Mutating a nanobody against the acetyltransferase YwnH

The target is the putative phosphinothricin acetyltransferase YwnH: MDKIIIRPMTPEDWGAVSRIYVEGIATEYATFQTECPPYTAWDASHTKECRLVILSGGVLAGWCALHRVDPRWCYRGVAEVSIYVGEQFRGHGLGFRLLSALCAAAEKAGYWTLQSTVLQDNVASRALHTKCGFRLVGRRERIARDCHGRWLDTYLMERRAAADEPEGFKKL

The starting binder is a nanobody (VHH): QLQLVESGGGLVQAGGSMRLSCAASGSIGNYVVGWHRQAPGKQRELVAAIAGDVTIYDDSVKGRFTISRDNTKNTVYLQMNSLKVEDTAVYYCARPSGGRGHASYWGQGTQVTVSS

In silico complex, binder last:
């Protein structure tokens, strides 16, 4: 029986985080990405808060982080989710636990809306987000084009914090 | 668009070694490049992947296979040591399509046959 721990990500986690990220990209799990950036670039493009890892039996099994979606001041409380679970750990509810923890951390940090872009064929990711309280905003027709020239629909999903002004609202 | 061409396969005795090459038409930078394999009658599986300095391996090949890159030649290598009959497959070098659930384009691949 593996003990499950969720904690803040540290720079020292990057080795394991990047291996999970590369695996997700290489297997096309829950991602549009085709590149894994160096840590410095990844660090610069994600919020400093709301970086979590989930460990199973002491092994880092998944990670999540936030990325701001718009530089305009009025959107400062809106962020997009990145969430990755290692292949050997999928199908055991770890994604749900991690995304639930992320949602709680985001509200505490003052984010009033989380967004997720889900590929049309990623039924598991849609189910995960729905279970964590994301609503389907809409289908975006042929908005993405893969590296083989095929058009893809995406689903835009959003979760609004229950509080109009989440606890950290003023700090944003 | 980055183009990838694999080479280096052939016949080898069990316990032997072989090196596969994946030549890129341009800089591989931070692109994720994966080696996949498909044995007869089986699903294609990821064997190893590299992005910059990050490498990952399927458990079945850890300690025996090494993925590496040479940026001056824009080439990714798969060094395969201690080969087993079970490693017999067509090996494909690929980059992610950027879309889950779509059929990936795979090149012609390179056959690796390990005889006992």
């Amino acid at each position: 029986m593996d003990k499950i721990i969720i904690r803040p990500m540290t720079p020292e986690d990057w080795g394991a985080v990047s291996r999970i990220y590369v695996e997700g990209i290489a297997t096309e799990y829950a991602t549009f990405q085709t590149e894994c950036p160096p840590y410095t670039a990844w660090d610069a493009s994600h919020t400093k808060e709301c970086r979590l890892v989930i460990l199973s039996g002491g092994v880092l099994a998944g990670w999540c982080a936030l990325h701001r979606v718009d530089p305009r001041w009025c959107y400062r409380g809106v962020a997009e989710v990145s969430i990755y679970v290692g292949e050997q750990f999928r199908g055991h509810g770890l994604g749900f636990r991690l995304l639930s923890a992320l949602c709680a951390a985001a509200e505490k940090a003052g984010y009033w809306t989380l967004q997720s872009t889900v590929l049309q064929d990623n039924v598991a990711s849609r189910a995960l987000h729905t279970k964590c309280g994301f609503r389907l905003v809409g289908r975006r027709e042929r908005i993405a084009r893969d590296c083989h020239g095929r058009w893809l629909d995406t689903y835009l999903m959003e979760r609004r914090a229950a509080a109009d002004e989440p606890e950290g609202f003023k700090k944003l | 668009q980055l183009q990838l061409v694999e080479s280096g396969g052939g016949l080898v005795q069990a316990g032997g070694s072989m090196r596969l090459s994946c030549a890129a038409s341009g800089s591989i930078g931070n692109y994720v490049v994966g080696w996949h394999r498909q044995a007869p009658g089986k699903q294609r599986e990821l064997v190893a992947a590299i992005a910059g300095d990050v490498t990952i391996y399927d458990d079945s090949v850890k300690g025996r296979f090494t993925i590496s890159r040479d940026n001056t030649k824009n080439t990714v290598y798969l060094q395969m040591n201690s080969l087993k009959v079970e490693d017999t497959a067509v090996y494909y070098c690929a980059r992610p399509s950027g879309g889950r659930g779509h059929a990936s384009y795979w090149g012609q691949g390179t056959q690796v046959t390990v005889s006992s």

The site centres on a target helix, where V22, I25 and A26 offer a nonpolar patch beside R19 and E23. Nearby target loops contribute the acidic E28, the backbone around T34, and C147, H148 and R150. All three nanobody binding loops (CDR1 to CDR3) take part.

Numbering is sequential along each chain, and mutations always belong to the binder. The structures and changes in binding are all predictions, not measurements.

1. Q: What does N30R + V54T do? Binder N30 shares a backbone hydrogen bond with target C36, and binder V54 rests against target S18, R19 and V22. A: Predicted affinity is far lower, and the complex cannot be modelled reliably. Threonine resembles valine in shape, but its hydroxyl may be poorly satisfied beside target V22. The arginine could also contribute.

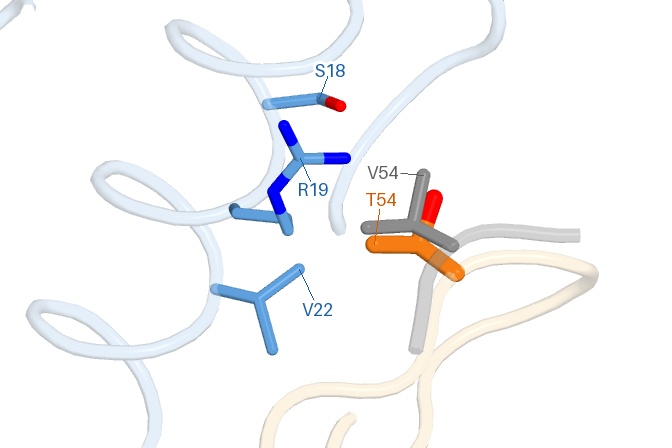
V54T beside target S18, R19 and V22, with the old side chain gray, the new one orange and target residues blue. Only one of the repeated predictions is pictured each time, with dashes for its possible hydrogen bonds; the text follows the consensus of the predictions, so the two can differ.

2. Q: How does P96K + S97K fare? In CDR3, P96 lies against target I25 and E28, while S97 hydrogen-bonds to that glutamate. A: It comes out far behind in the prediction, with no dependable placement. Lysine might seem a natural partner for target E28, but two long, charged side chains probably fit poorly where compact ones sit.

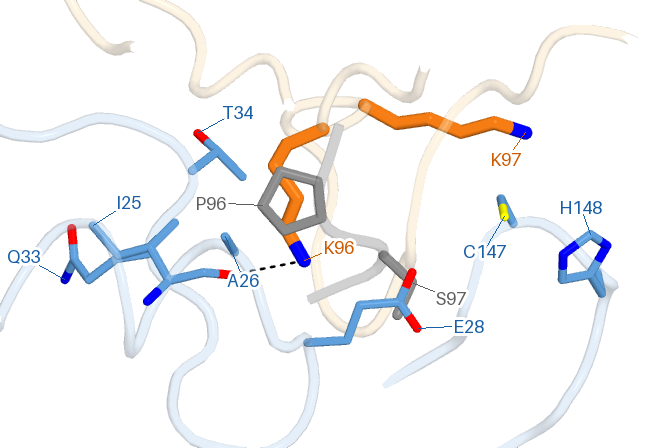
P96K + S97K near target I25, E28 and T34.

3. Q: What about I56S + P96L? I56 in CDR2 touches target R19, V22 and E23, and binder P96 meets target I25 and E28. A: The pair is predicted to weaken binding greatly, leaving the new contacts uncertain. Serine may give up nonpolar contact with the helix, while leucine removes proline's restraint on CDR3.

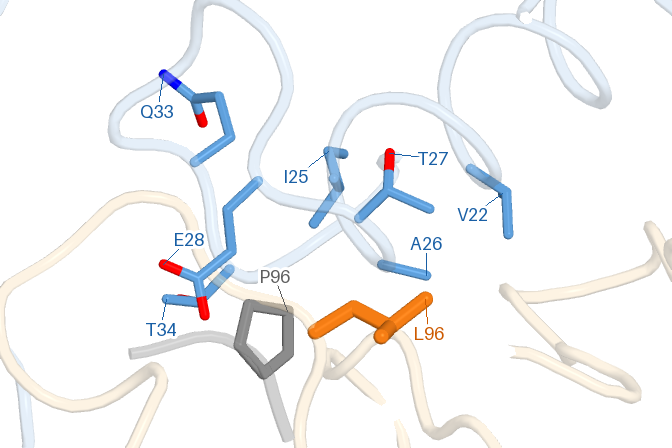
P96L, overlaid on the working design's pose, near target I25, E28 and T34.

4. Q: What happens with N30S + V54T? Again, binder N30 bonds to the backbone of target C36, and binder V54 covers target S18, R19 and V22. A: The predicted effect is strongly negative, and no trustworthy pose emerges. V54T is shared with trial 1, making it the natural suspect, although both trials also remove N30.

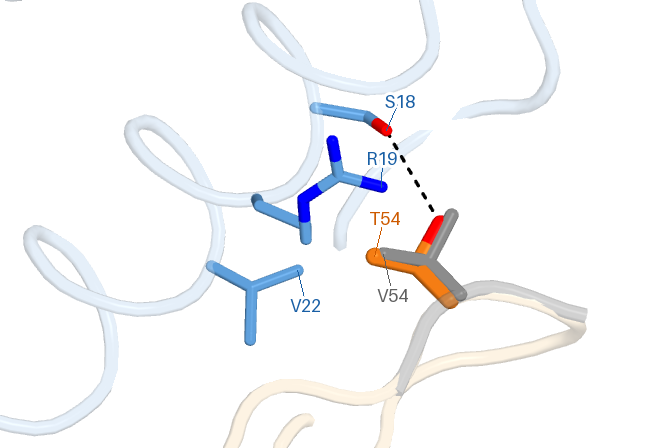
V54T with target S18, R19 and V22.

5. Q: How does S97Q + R100Y compare? Binder S97 hydrogen-bonds to target E28, and binder R100 reaches target N122. A: It is inferior by the score, and its geometry is uncertain. Glutamine may be too long to reproduce serine's bond, though the tyrosine's effect cannot be separated out.

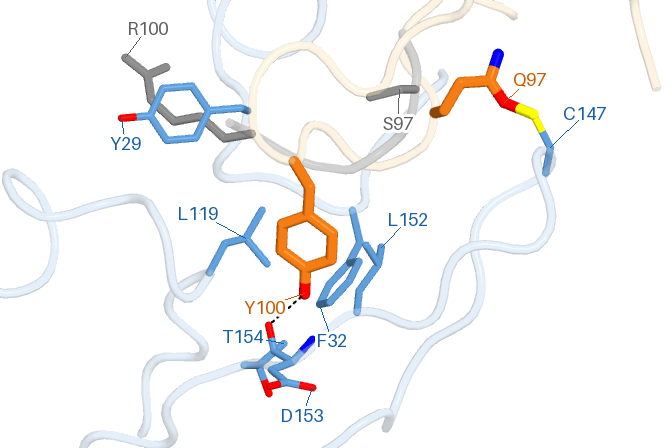
S97Q + R100Y near target F32, L119, C147 and L152.

6. Q: What does R100P + H102G change? Binder R100 touches target N122, while binder H102 leans on target R150 and hydrogen-bonds to it. A: Predicted affinity is about the same, so the starting sequence remains the working design. P100 meets the nonpolar target residues F32, L119 and L152, and binder G102 and A103 make backbone hydrogen bonds to target E28. These gains may simply offset the histidine's lost contacts.

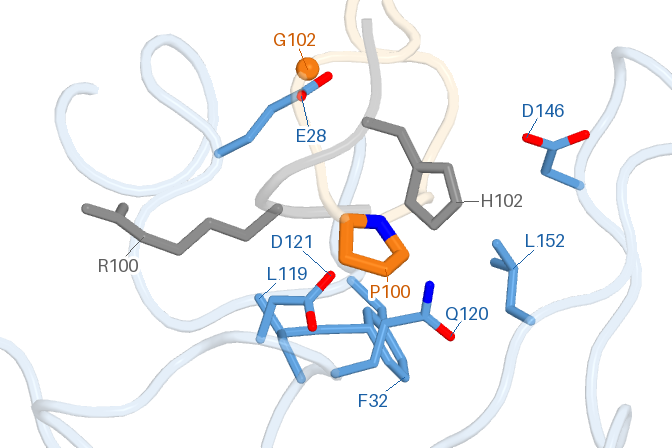
R100P + H102G near target E28, F32, L119 and L152.

7. Q: Where does A49S + G99Y land? A49 in CDR2 grazes target V22 and A26, and G99 in CDR3 makes a backbone hydrogen bond to target E28. A: Far behind in the prediction, without a reliable structure. The loop may need glycine's small size or flexibility, and serine may be unwelcome beside the nonpolar patch.

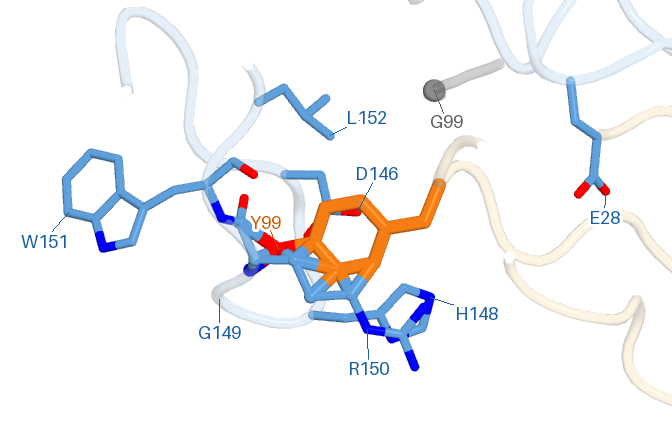
G99Y near target E28, D146, H148 and R150.

8. Q: What follows from I56Q + R95V? Binder I56 contacts target R19, V22 and E23, whereas R95 in CDR3 has no consistent target contact. A: Predicted affinity is much lower, and the binder's placement is unresolved. As in trial 3, a polar residue at 56 may suit the helix poorly. Losing R95 could also alter the shape of CDR3.

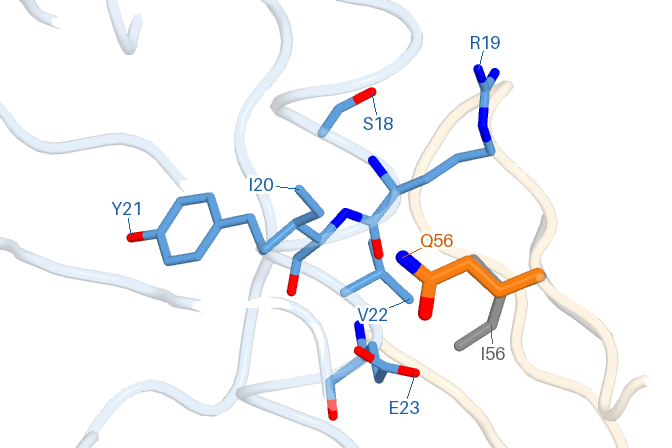
I56Q, overlaid on the working design's pose, beside target R19, V22 and E23.

9. Q: What is the effect of P96A + A103S? Binder P96 sits against target I25 and E28, and binder A103 only brushes target H148. A: The predicted effect is roughly neutral, and neither mutation is kept. A96 touches target T34, while S103 contacts target D146 and makes a backbone hydrogen bond to H148. Binder H102 gains a backbone bond to target R150, but binder S97 loses its backbone bond to target E28, and binder Y31 leaves target E35. The changes plausibly cancel.

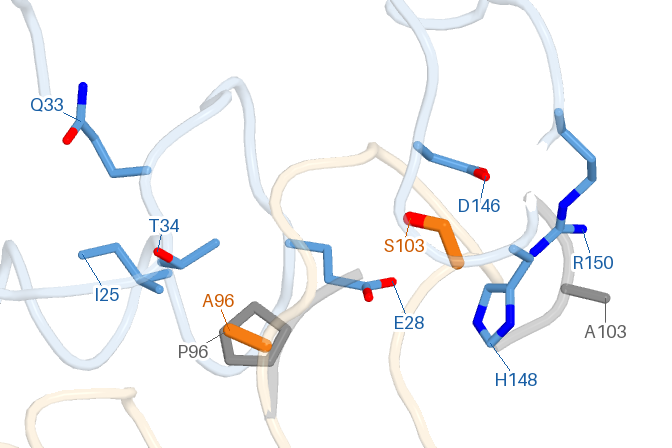
P96A + A103S near target I25, T34, D146 and H148.

10. Q: How does I56V + R100P fare? Binder I56 spans target R19, V22 and E23, and binder R100 contacts target N122. A: It is predicted to strengthen binding and becomes the working design. V56 keeps contact with target R19 and V22, while P100 settles against target L152. Valine preserves a branched, nonpolar shape, and proline may stiffen CDR3 while matching a leucine surface. Neither is tested alone, so the credit cannot be divided.

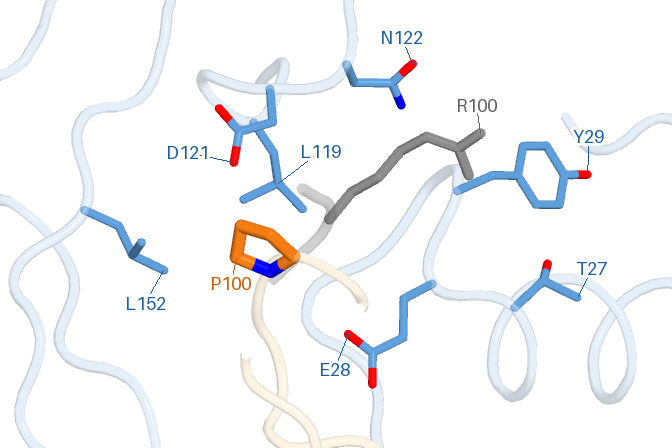
R100P near target L119, N122 and L152.

11. Q: What about V56L + G101R? Binder V56 rests on target R19 and V22, and G101 in CDR3 has only slight contact with target E28. A: The pair comes out behind in the prediction. R101 lies along target E28 and makes a backbone hydrogen bond to it, but L56 trades target R19 and V22 for E23. Losing that hold on the helix may outweigh the arginine's new contacts.

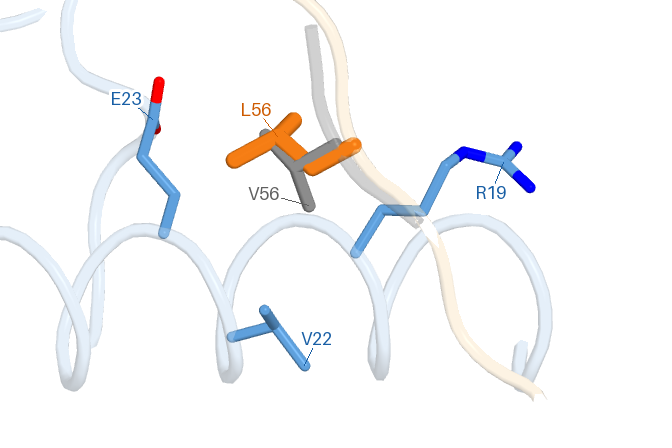
V56L beside target R19, V22 and E23.

12. Q: What does G98S + Y105V do? In CDR3, G98 skims target F32 and T34, while Y105 lies against target C147 and H148 and hydrogen-bonds to the C147 backbone. A: It is far inferior by the score, with no credible arrangement to inspect. Valine lacks tyrosine's reach and hydroxyl, which probably costs those contacts. Serine may also restrict the loop.

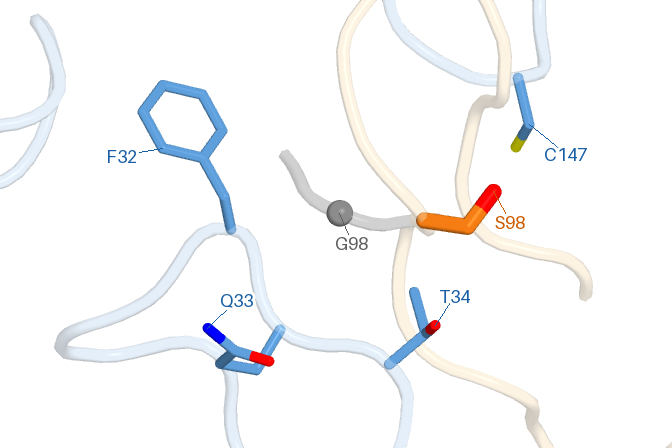
G98S, overlaid on the working design's pose, near target F32, T34 and C147.

13. Q: What happens with V32R + V56M? V32 in CDR1 touches target V22, I25, A26 and E35 and shares a backbone hydrogen bond with T34. Binder V56 contacts target R19 and V22. A: The mutations are predicted to weaken binding sharply, and the pose becomes unreliable. Arginine would likely force bulk and charge into the nonpolar patch, while methionine may fit less neatly than valine.

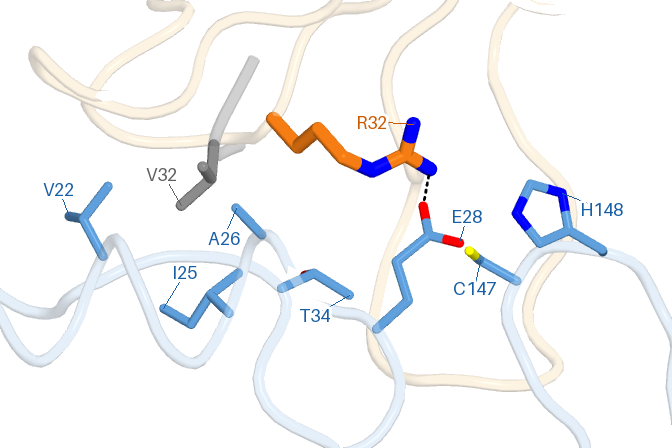
V32R near target V22, I25, A26 and T34.

14. Q: How does A51G + A103S compare? A51 in CDR2 touches target V22, and binder A103 now makes a backbone hydrogen bond to target H148. A: Predicted affinity is far higher, and both mutations join the working design. G51 scarcely reaches target V22, and S103 keeps the same bond, so these contacts do not explain the gain. Glycine might let CDR2 settle differently, but A103S could matter too, since its neutral trial also includes P96A.

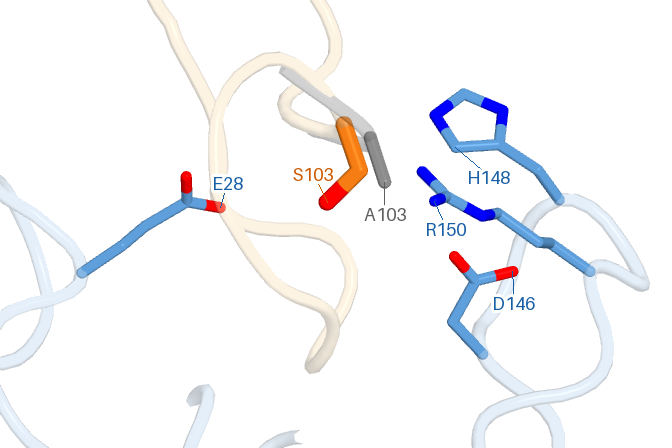
A103S near target E28, D146, H148 and R150.

15. Q: Where does V32N + G101T land? Binder V32 contacts target V22, I25, A26, T34 and E35 and bonds to the T34 backbone, while binder G101 just reaches target E28. A: The predicted effect is large and negative, and the contacts cannot be assigned. Asparagine is close to valine in size, so polarity is a likelier problem than bulk, though threonine may also strain CDR3.

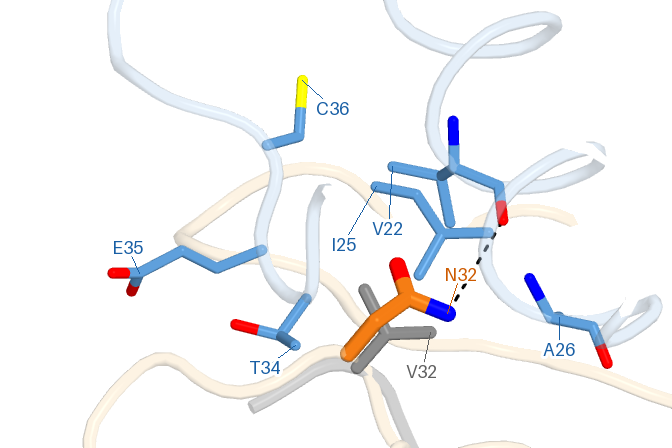
V32N near target V22, I25, A26, T34 and E35.

The best design comes from trial 14 and carries A51G + I56V + R100P + A103S. It comes out far ahead of the start in the prediction, with a confidently modelled interface.

Its sequence is: QLQLVESGGGLVQAGGSMRLSCAASGSIGNYVVGWHRQAPGKQRELVAAIGGDVTVYDDSVKGRFTISRDNTKNTVYLQMNSLKVEDTAVYYCARPSGGPGHSSYWGQGTQVTVSS

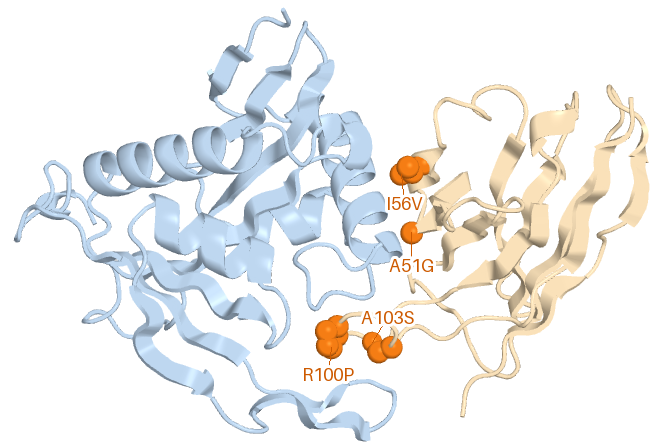
The final complex, with the target pale blue, the binder pale orange and side chains that differ from the start as orange spheres.

On the target helix, the predictions favor compact, nonpolar side chains. Binder V32 covers target V22, I25 and A26 while pairing with the T34 backbone. Binder V54 and V56 cover target R19 and V22, and framework L46 meets target E23, A26 and T27. Binder Y31 and P96 add contact with target T34.

In CDR3, they favor a mix of nonpolar contact and hydrogen bonds. P100 rests against target L119 and L152, S97 and Y105 bond to the backbone of target C147, S103 bonds to target H148, and S104 to target E28. The largest predicted gain comes with two small residues, binder G51 and S103, introduced together.

The predictions disfavor polar or charged replacements at binder positions 32, 54 and 56, leucine or methionine at 56, long side chains at 96 and 97, and the loss of Y105 or the glycines at 98, 99 and 101. Because every trial changes two residues, each of these preferences is an inference from pairs.